Side-chain swaps in a minibinder against an archaeal DUF4258 protein

The target is a DUF4258 domain-containing protein from unclassified Candidatus Micrarchaeota, possibly a single domain of it.

Target sequence: MSVELTNFVKILKSKERKIAYTKHAPKRAETRSMSLGIFESDIKNETPVAVVEQKCESLGERKFDVYYRQASGLYHRYVIVLNETIRLITLMRISKDLQKNLVRKR

Starting minibinder: GKSQAERNREFLEELKAEAEKLGYRVFYNPDDPESVRILAPILIKSVLDPKADPDDVEFYVSDYGSPQEFAEEYRSNPEVRRLYQ

Computed backbone of the complex, before any changes:
């Protein structure tokens, strides 16, 4: 594991944080047939395969796109904001089937 | 000459450098095939595409099992190359 991914995991686990959801996130989970429980398990128990930190204009907050492998060729992308909580902004599935839908340009 | 693995790492580091110019920070494990395989489509579609909405972007990961296969699509597909102009 790279030092940078290890540092992200250490930041994530540096304190016990409650998970919070924007109004958008549960709606997206339902629409996309995704489990918030799996998000919670991934954040708690797994190491992401990649992390992209976005610019964040809010003082004391850091915003990350985190990618977790679910199976061969299947990933979950979570957008989170870290402060005293882990706030889930949105989530989506990345897979071969999604790739085909995007190529249709819809 | 350079190996294909070295060329793929150089390509991914170029993409990472472009993302950093836009104010992003990119973390991946260059020795982990999973991180390397998915990084290029992640950066292209979620960061470097000027029309991307980083909070609500849908994109795909190539079915190719290696960064070199994705790099071949990049070299052969003008639409992908345009994202860096």
């Amino acid at each position: 594991m790279s030092v940078e991914l290890t540092n992200f995991v250490k930041i994530l686990k540096s304190k016990e944080r409650k998970i919070a959801y924007t109004k958008h996130a549960p709606k997206r989970a339902e629409t996309r047939s995704m489990s918030l429980g799996i998000f919670e398990s991934d954040i708690k128990n797994e190491t992401p395969v990649a992390v992209v930190e976005q610019k964040c204009e809010s003082l004391g907050e850091r915003k990350f796109d985190v990618y977790y492998r679910q199976a061969s060729g299947l990933y979950h992308r979570y957008v989170i904001v870290l402060n005293e909580t882990i706030r889930l902004i949105t989530l989506m599935r990345i897979s071969k089937d999604l790739q085909k839908n995007l190529v249709r340009k819809r | 000459g350079k190996s294909q693995a070295e060329r793929n790492r150089e390509f991914l580091e170029e993409l990472k450098a472009e993302a950093e110019k836009l104010g992003y920070r990119v973390f991946y494990n260059p020795d982990d095939p999973e991180s390397v395989r998915i990084l290029a489509p992640i950066l292209i579609k979620s960061v470097l595409d000027p029309k991307a909405d980083p909070d609500d972007v849908e994109f795909y990961v190539s079915d190719y099992g290696s960064p070199q296969e994705f790099a071949e699509e990049y070299r052969s597909n003008p639409e992908v190359r345009r994202l860096y102009q």

All structures and binding outcomes here come from computed predictions, and none has been measured.

1. If G23K+I38S+S62N is tested, it should come out behind the working design, the best binder so far and at this point the starting one. No reliable pose emerges. Binder G23 and S62 only graze the target, whereas helical I38 rests on target V49 and Y75. Serine probably gives up that hydrophobic contact, though the three swaps cannot be separated.

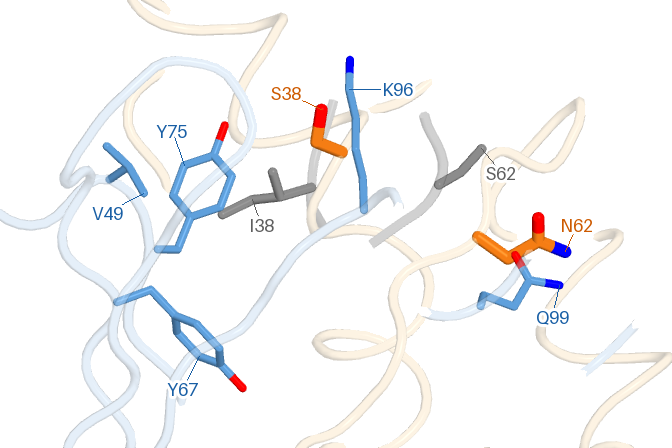
I38S and S62N are shown near target V49, Y75 and Q99, with old side chains gray, new ones orange and target residues blue. These views use one predicted model apiece and draw its polar contacts as dashes; only those that persist from model to model count as bonds in the text.

2. Carrying D63E, the binder is predicted to bind worse than the working design. Loop residue D63 lies against target K96, and its backbone hydrogen-bonds to Q99. Glutamate keeps the charge and adds only a methylene, yet the variant cannot be placed with confidence. The contacts do not explain why.

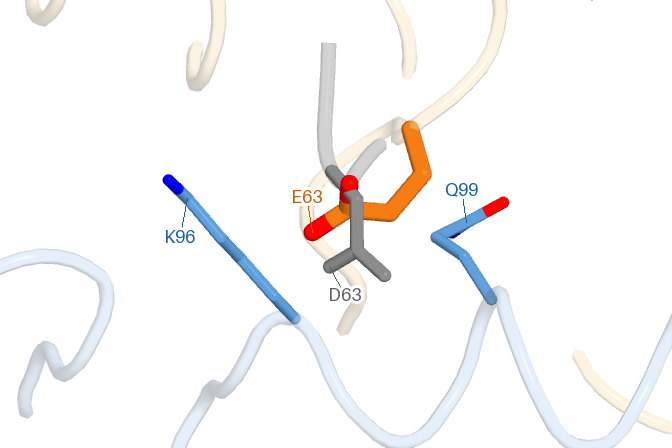
D63E is shown with target K96 and Q99.

3. The binder with S35I is a far stronger predicted hit. In the binder's second helix, S35 hydrogen-bonds to the backbone of target V49; isoleucine instead packs against V49, A50 and Y75. Binder Y28 and L39 gain packing on target A50 and Y67, while the salt bridge from binder K16 to target E4 disappears. Covering this nonpolar patch is apparently worth more than the lost polar bonds. S35I enters the working design.

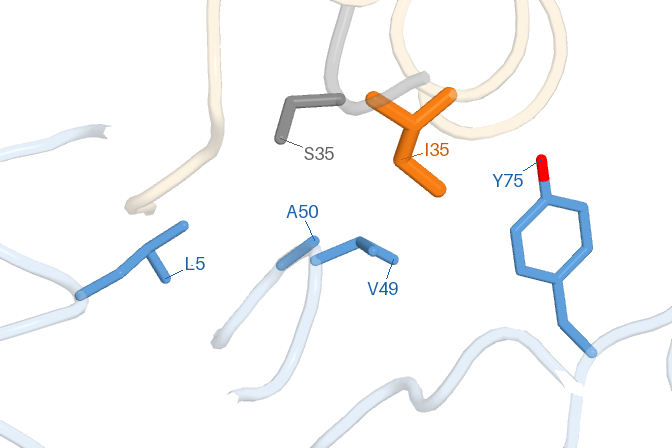
S35I is shown with target L5, V49, A50 and Y75.

4. On this prediction, N29W+I42F+L83Y would make binding much weaker, and no dependable pose remains. Binder I42 sits against target Y67 and I94, while N29 and L83 are at the fringe of the interface. Each swap introduces a bulky ring, so crowding is plausible, but its source cannot be located.

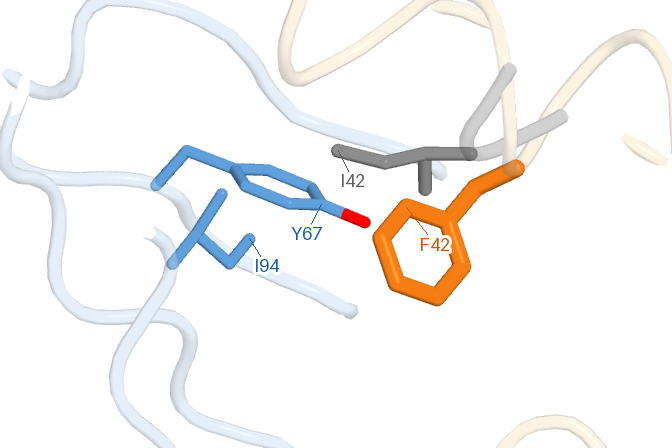
I42F, laid onto the earlier pose, is shown with target Y67 and I94.

5. For the F59W variant, the modelled interface binds about the same. Tryptophan in this binder loop keeps phenylalanine's contact with target I94 and adds packing and a backbone hydrogen bond to Q99. Elsewhere, binder D32 and E34 lose their salt bridges to target R69, so gains and losses may cancel. The working design keeps F59.

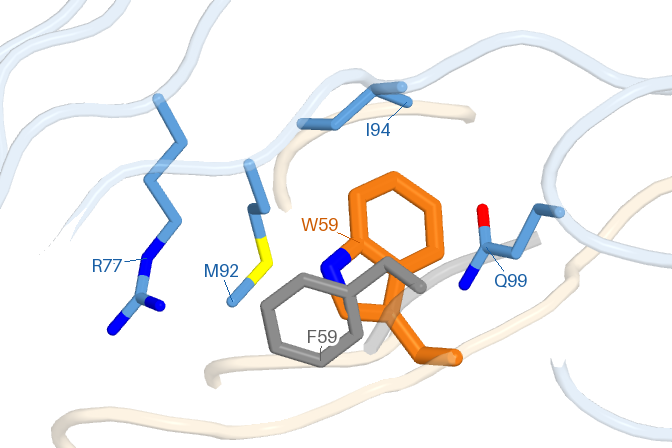
F59W is shown with target R77, M92, I94 and Q99.

6. With I42M+D63E, the binder is expected to bind the target more readily. Flexible methionine leaves target Y67 and I94 and lies against R77. Binder D63 has no stable partner by now, and the longer glutamate reaches target K100. Both swaps are carried forward. D63E alone is unfavorable in step 2, so its effect may depend on context, or M42 may supply the gain.

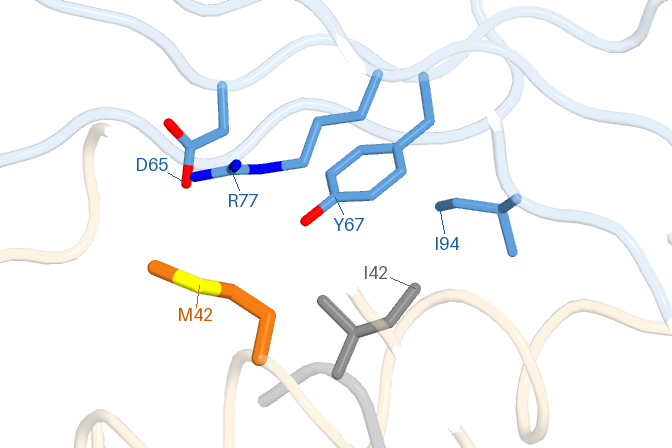
I42M is shown with target D65, Y67, R77 and I94.

7. If F27S+V57T+Y64F is tested, it should come out ahead of the working design. Binder S27 preserves the backbone pairing with target V51 and the contacts with E4 and L5, suggesting that this strand needs no ring here. T57, like valine, only brushes target R77 and M92. F64 settles on target L102, a nonpolar partner that tyrosine does not hold, and binder D55 and D56 gain contacts. All three swaps are kept, with no individual credit.

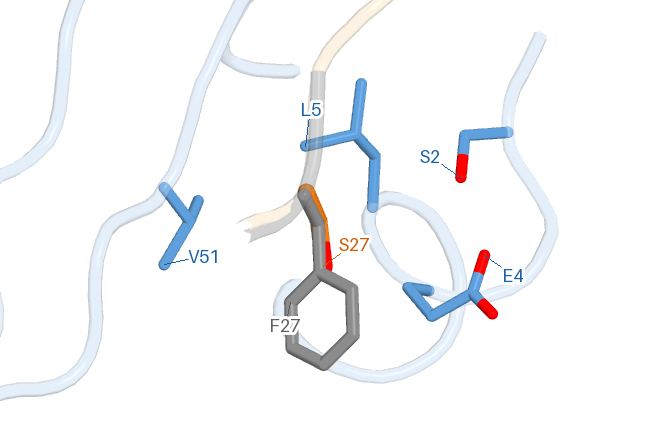
F27S is shown with target S2, E4, L5 and V51.

8. Carrying E63G, the binder is predicted to bind worse. In the working design, E63 now packs against target Q99 and R104, holding R104 through a salt bridge and a backbone hydrogen bond. Glycine retains no lasting contact. Because this swap stands alone, it supports a real role for glutamate here, although added loop flexibility may also contribute.

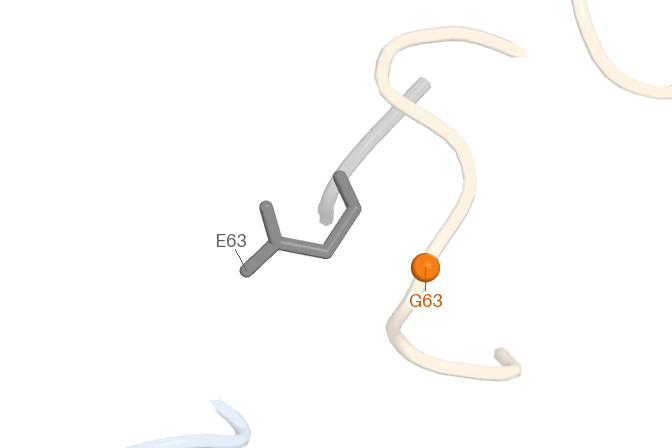
E63G is shown with the old binder laid onto the new pose and no target residue near enough to draw.

9. The binder with I35R+D56N is a far weaker predicted hit, without a trustworthy pose. Binder D56 forms salt bridges with target R28 and R32 and hydrogen bonds with H24 and T90; asparagine keeps its shape but removes its charge. Arginine at 35 meanwhile brings a charge to the site where isoleucine covers target V49. Either could account for the loss.

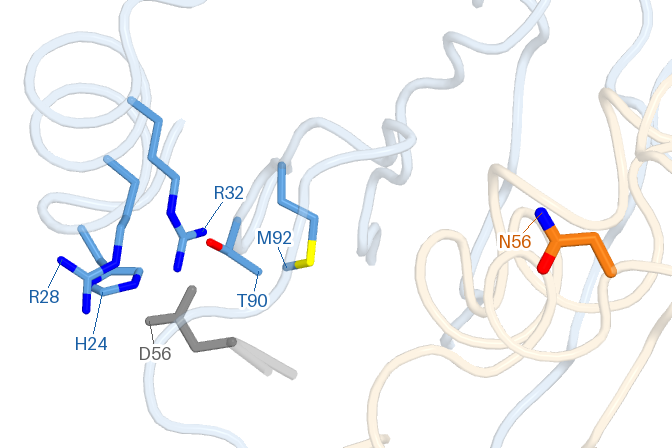
D56N, laid onto the earlier pose, is shown with target H24, R28, R32, T90 and M92.

10. On this prediction, R37H+D56L+E73F would make binding much weaker. Binder L56 holds none of aspartate's partners, and the pose shifts. H37 still touches target K96 but loses arginine's hydrogen bond to the G73 backbone, while F73 finds target L98. Removal of the D56 charge is shared with step 9 and is a likely cause, though neither step isolates it.

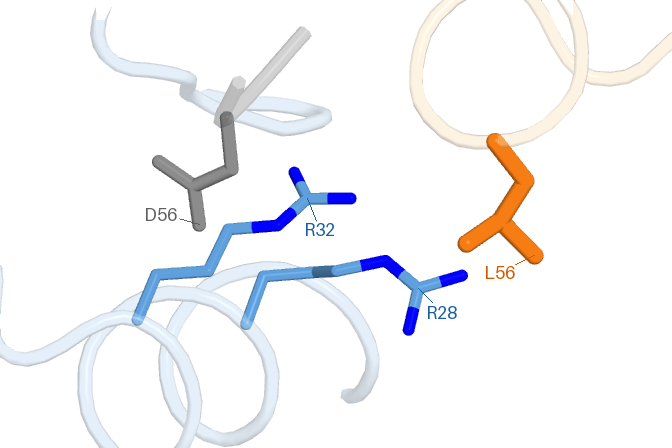
D56L is shown with target R28 and R32, the old binder laid onto the new pose.

11. For the E58Y+Y60F+E63Q variant, the modelled interface binds worse. Binder Y58 packs against target M92 and I94 but forfeits the salt bridge to R32. F60 loses tyrosine's contact with target Q99, and neutral Q63 no longer holds R104. The new hydrophobic packing seems insufficient to replace acids paired with target arginines.

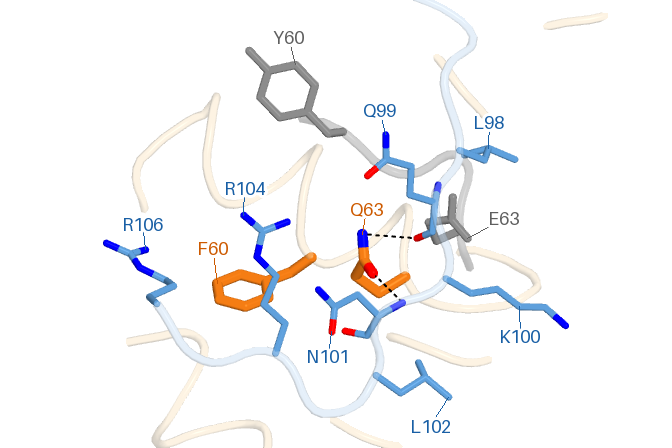
E63Q and Y60F are shown with target residues including Q99, L102 and R104.

12. With R25M+I35M+L43Y, the binder is expected to bind the target much less readily. Binder M25 keeps the backbone pairing with target E53 and removes a positive charge near R62, M35 still touches V49, and Y43 finds no regular partner. These contacts hardly explain so large a drop. Binder Y28, N29 and D32 do lose packing on target A50, V49 and Y75, which may reflect a poorer fit around position 35.

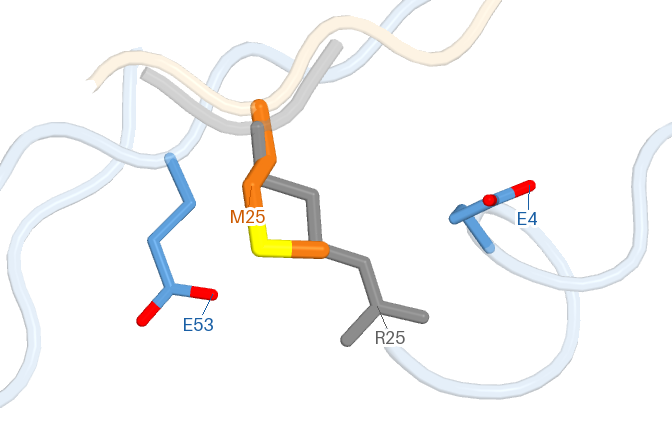
R25M is shown with target E4 and E53.

13. If Y60V+E73A is tested, it should come out behind the working design. Binder V60 keeps the contact with target Q99 and adds L98 and L102, while A73 gives up only a glancing approach to K105 and R106. Binder R37 and E58 lose packing on target K96 and M92, but the contacts offer no clear cause.

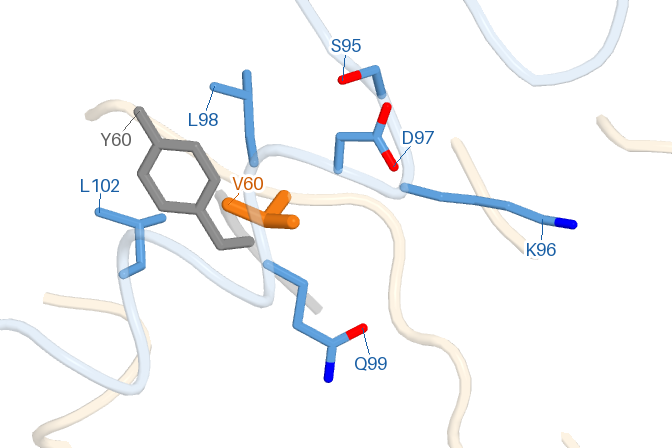
Y60V is shown with target residues including L98, Q99 and L102.

14. Carrying Y24K, the binder is predicted to bind far worse. Y24, just before the binder's pairing strand, lies across target V52 and Q54. Lysine hydrogen-bonds to Q54 but abandons V52; the pose shifts, and binder N29 and D32 lose their hold on target V49 and Y75. This single swap suggests that the broad ring helps seat the strand in a way that a slender, charged chain cannot.

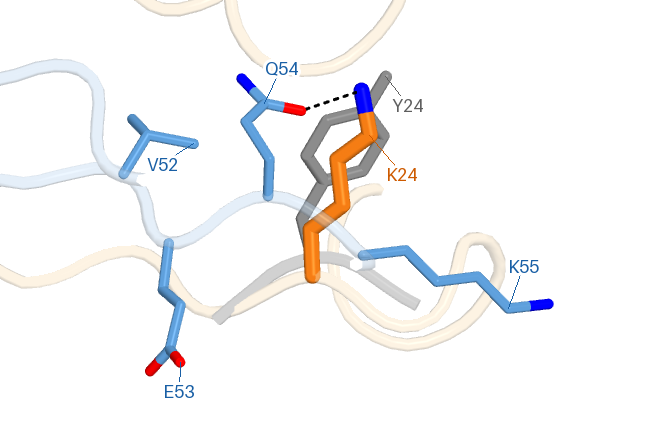
Y24K is shown with target V52, E53, Q54 and K55.

15. The binder with E34K+F64Y is a far weaker predicted hit. Binder E34 forms a salt bridge with target K96, hydrogen-bonds to the G73 backbone and rests on Y75; lysine keeps only a faint contact with Y75. Y64 releases target L102, mirroring step 7. Charge reversal near K96 and the restored hydroxyl may both contribute.

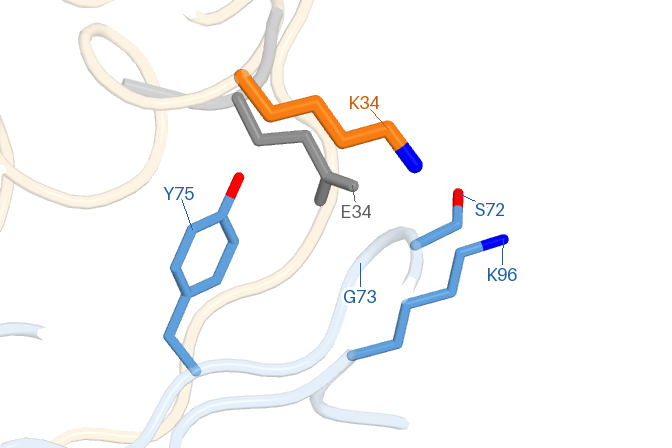
E34K is shown with target S72, G73, Y75 and K96.

16. On this prediction, Y24A+E63K would make binding weaker. Binder A24 scarcely reaches target V52, and K63 replaces the salt bridge to R104 with a like charge that hardly makes contact. Binder D55 also loses its hold on target Q54, R77 and V79. The result agrees with steps 8 and 14, without showing which swap costs more.

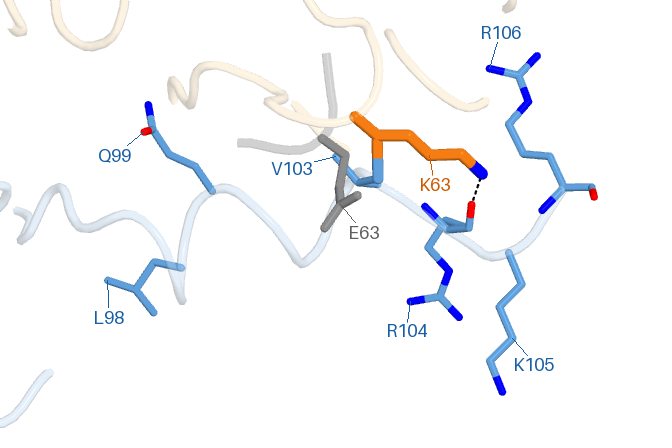
E63K is shown with target residues including Q99, R104 and K105.

17. For the D32F+M42W+E58Y variant, the modelled interface binds far worse, and no credible pose is found. Binder D32 can no longer offer its hydrogen bond to target Y75, nor E58 its salt bridge to R32, and tryptophan is much bulkier than the methionine beside R77. Lost polar pairing and crowding are both possible explanations.

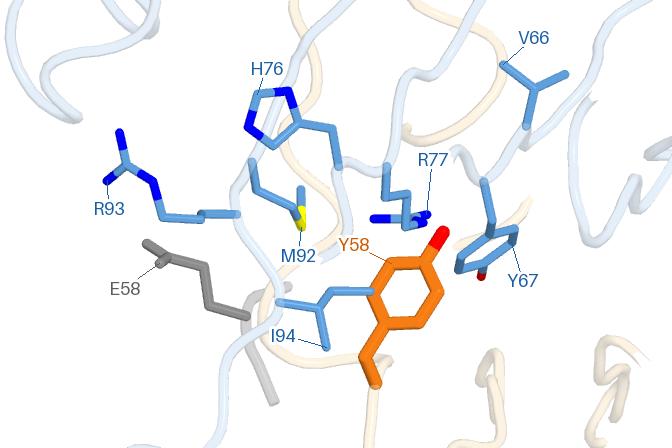
E58Y, laid onto the earlier pose, is shown with target residues including R77, M92 and I94.

The best design overall is that of step 7, carrying F27S+S35I+I42M+V57T+D63E+Y64F. Its interface is confidently modelled, and it is predicted to bind far better than the starting binder.

Final sequence: GKSQAERNREFLEELKAEAEKLGYRVSYNPDDPEIVRILAPMLIKSVLDPKADPDDTEFYVSEFGSPQEFAEEYRSNPEVRRLYQ

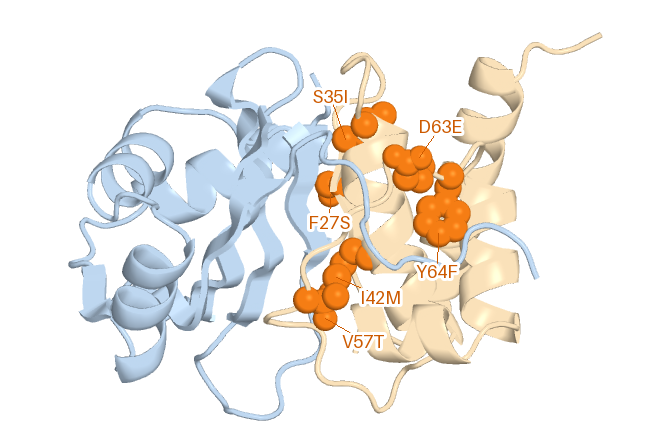
The whole final complex is shown with the target pale blue, the binder pale orange and side chains that differ from the start as orange spheres.

The predictions favor a binder that pairs its backbone with target V49, V51 and E53 and covers the adjacent nonpolar surface. Single swaps support isoleucine at binder position 35, against target V49, and tyrosine at 24, across V52 and Q54. Binder I38 and L39 extend this packing over target Y67. Position 27 tolerates serine, while methionine at 42 and phenylalanine at 64, beside target R77 and L102, are favored only as parts of combined swaps.

The predictions also favor acids facing the target's basic residues: binder E63 at R104, D56 at R28 and R32, E58 at R32, D55 at K63 and E34 at K96. Among these, only position 63 is varied alone, and glutamate there is favorable only in the later designs. The changes to avoid are neutralizing or reversing these acids, removing the ring at 24 and, on less direct evidence, placing a charge at 35, a small polar residue at 38 or a bulky aromatic at 42.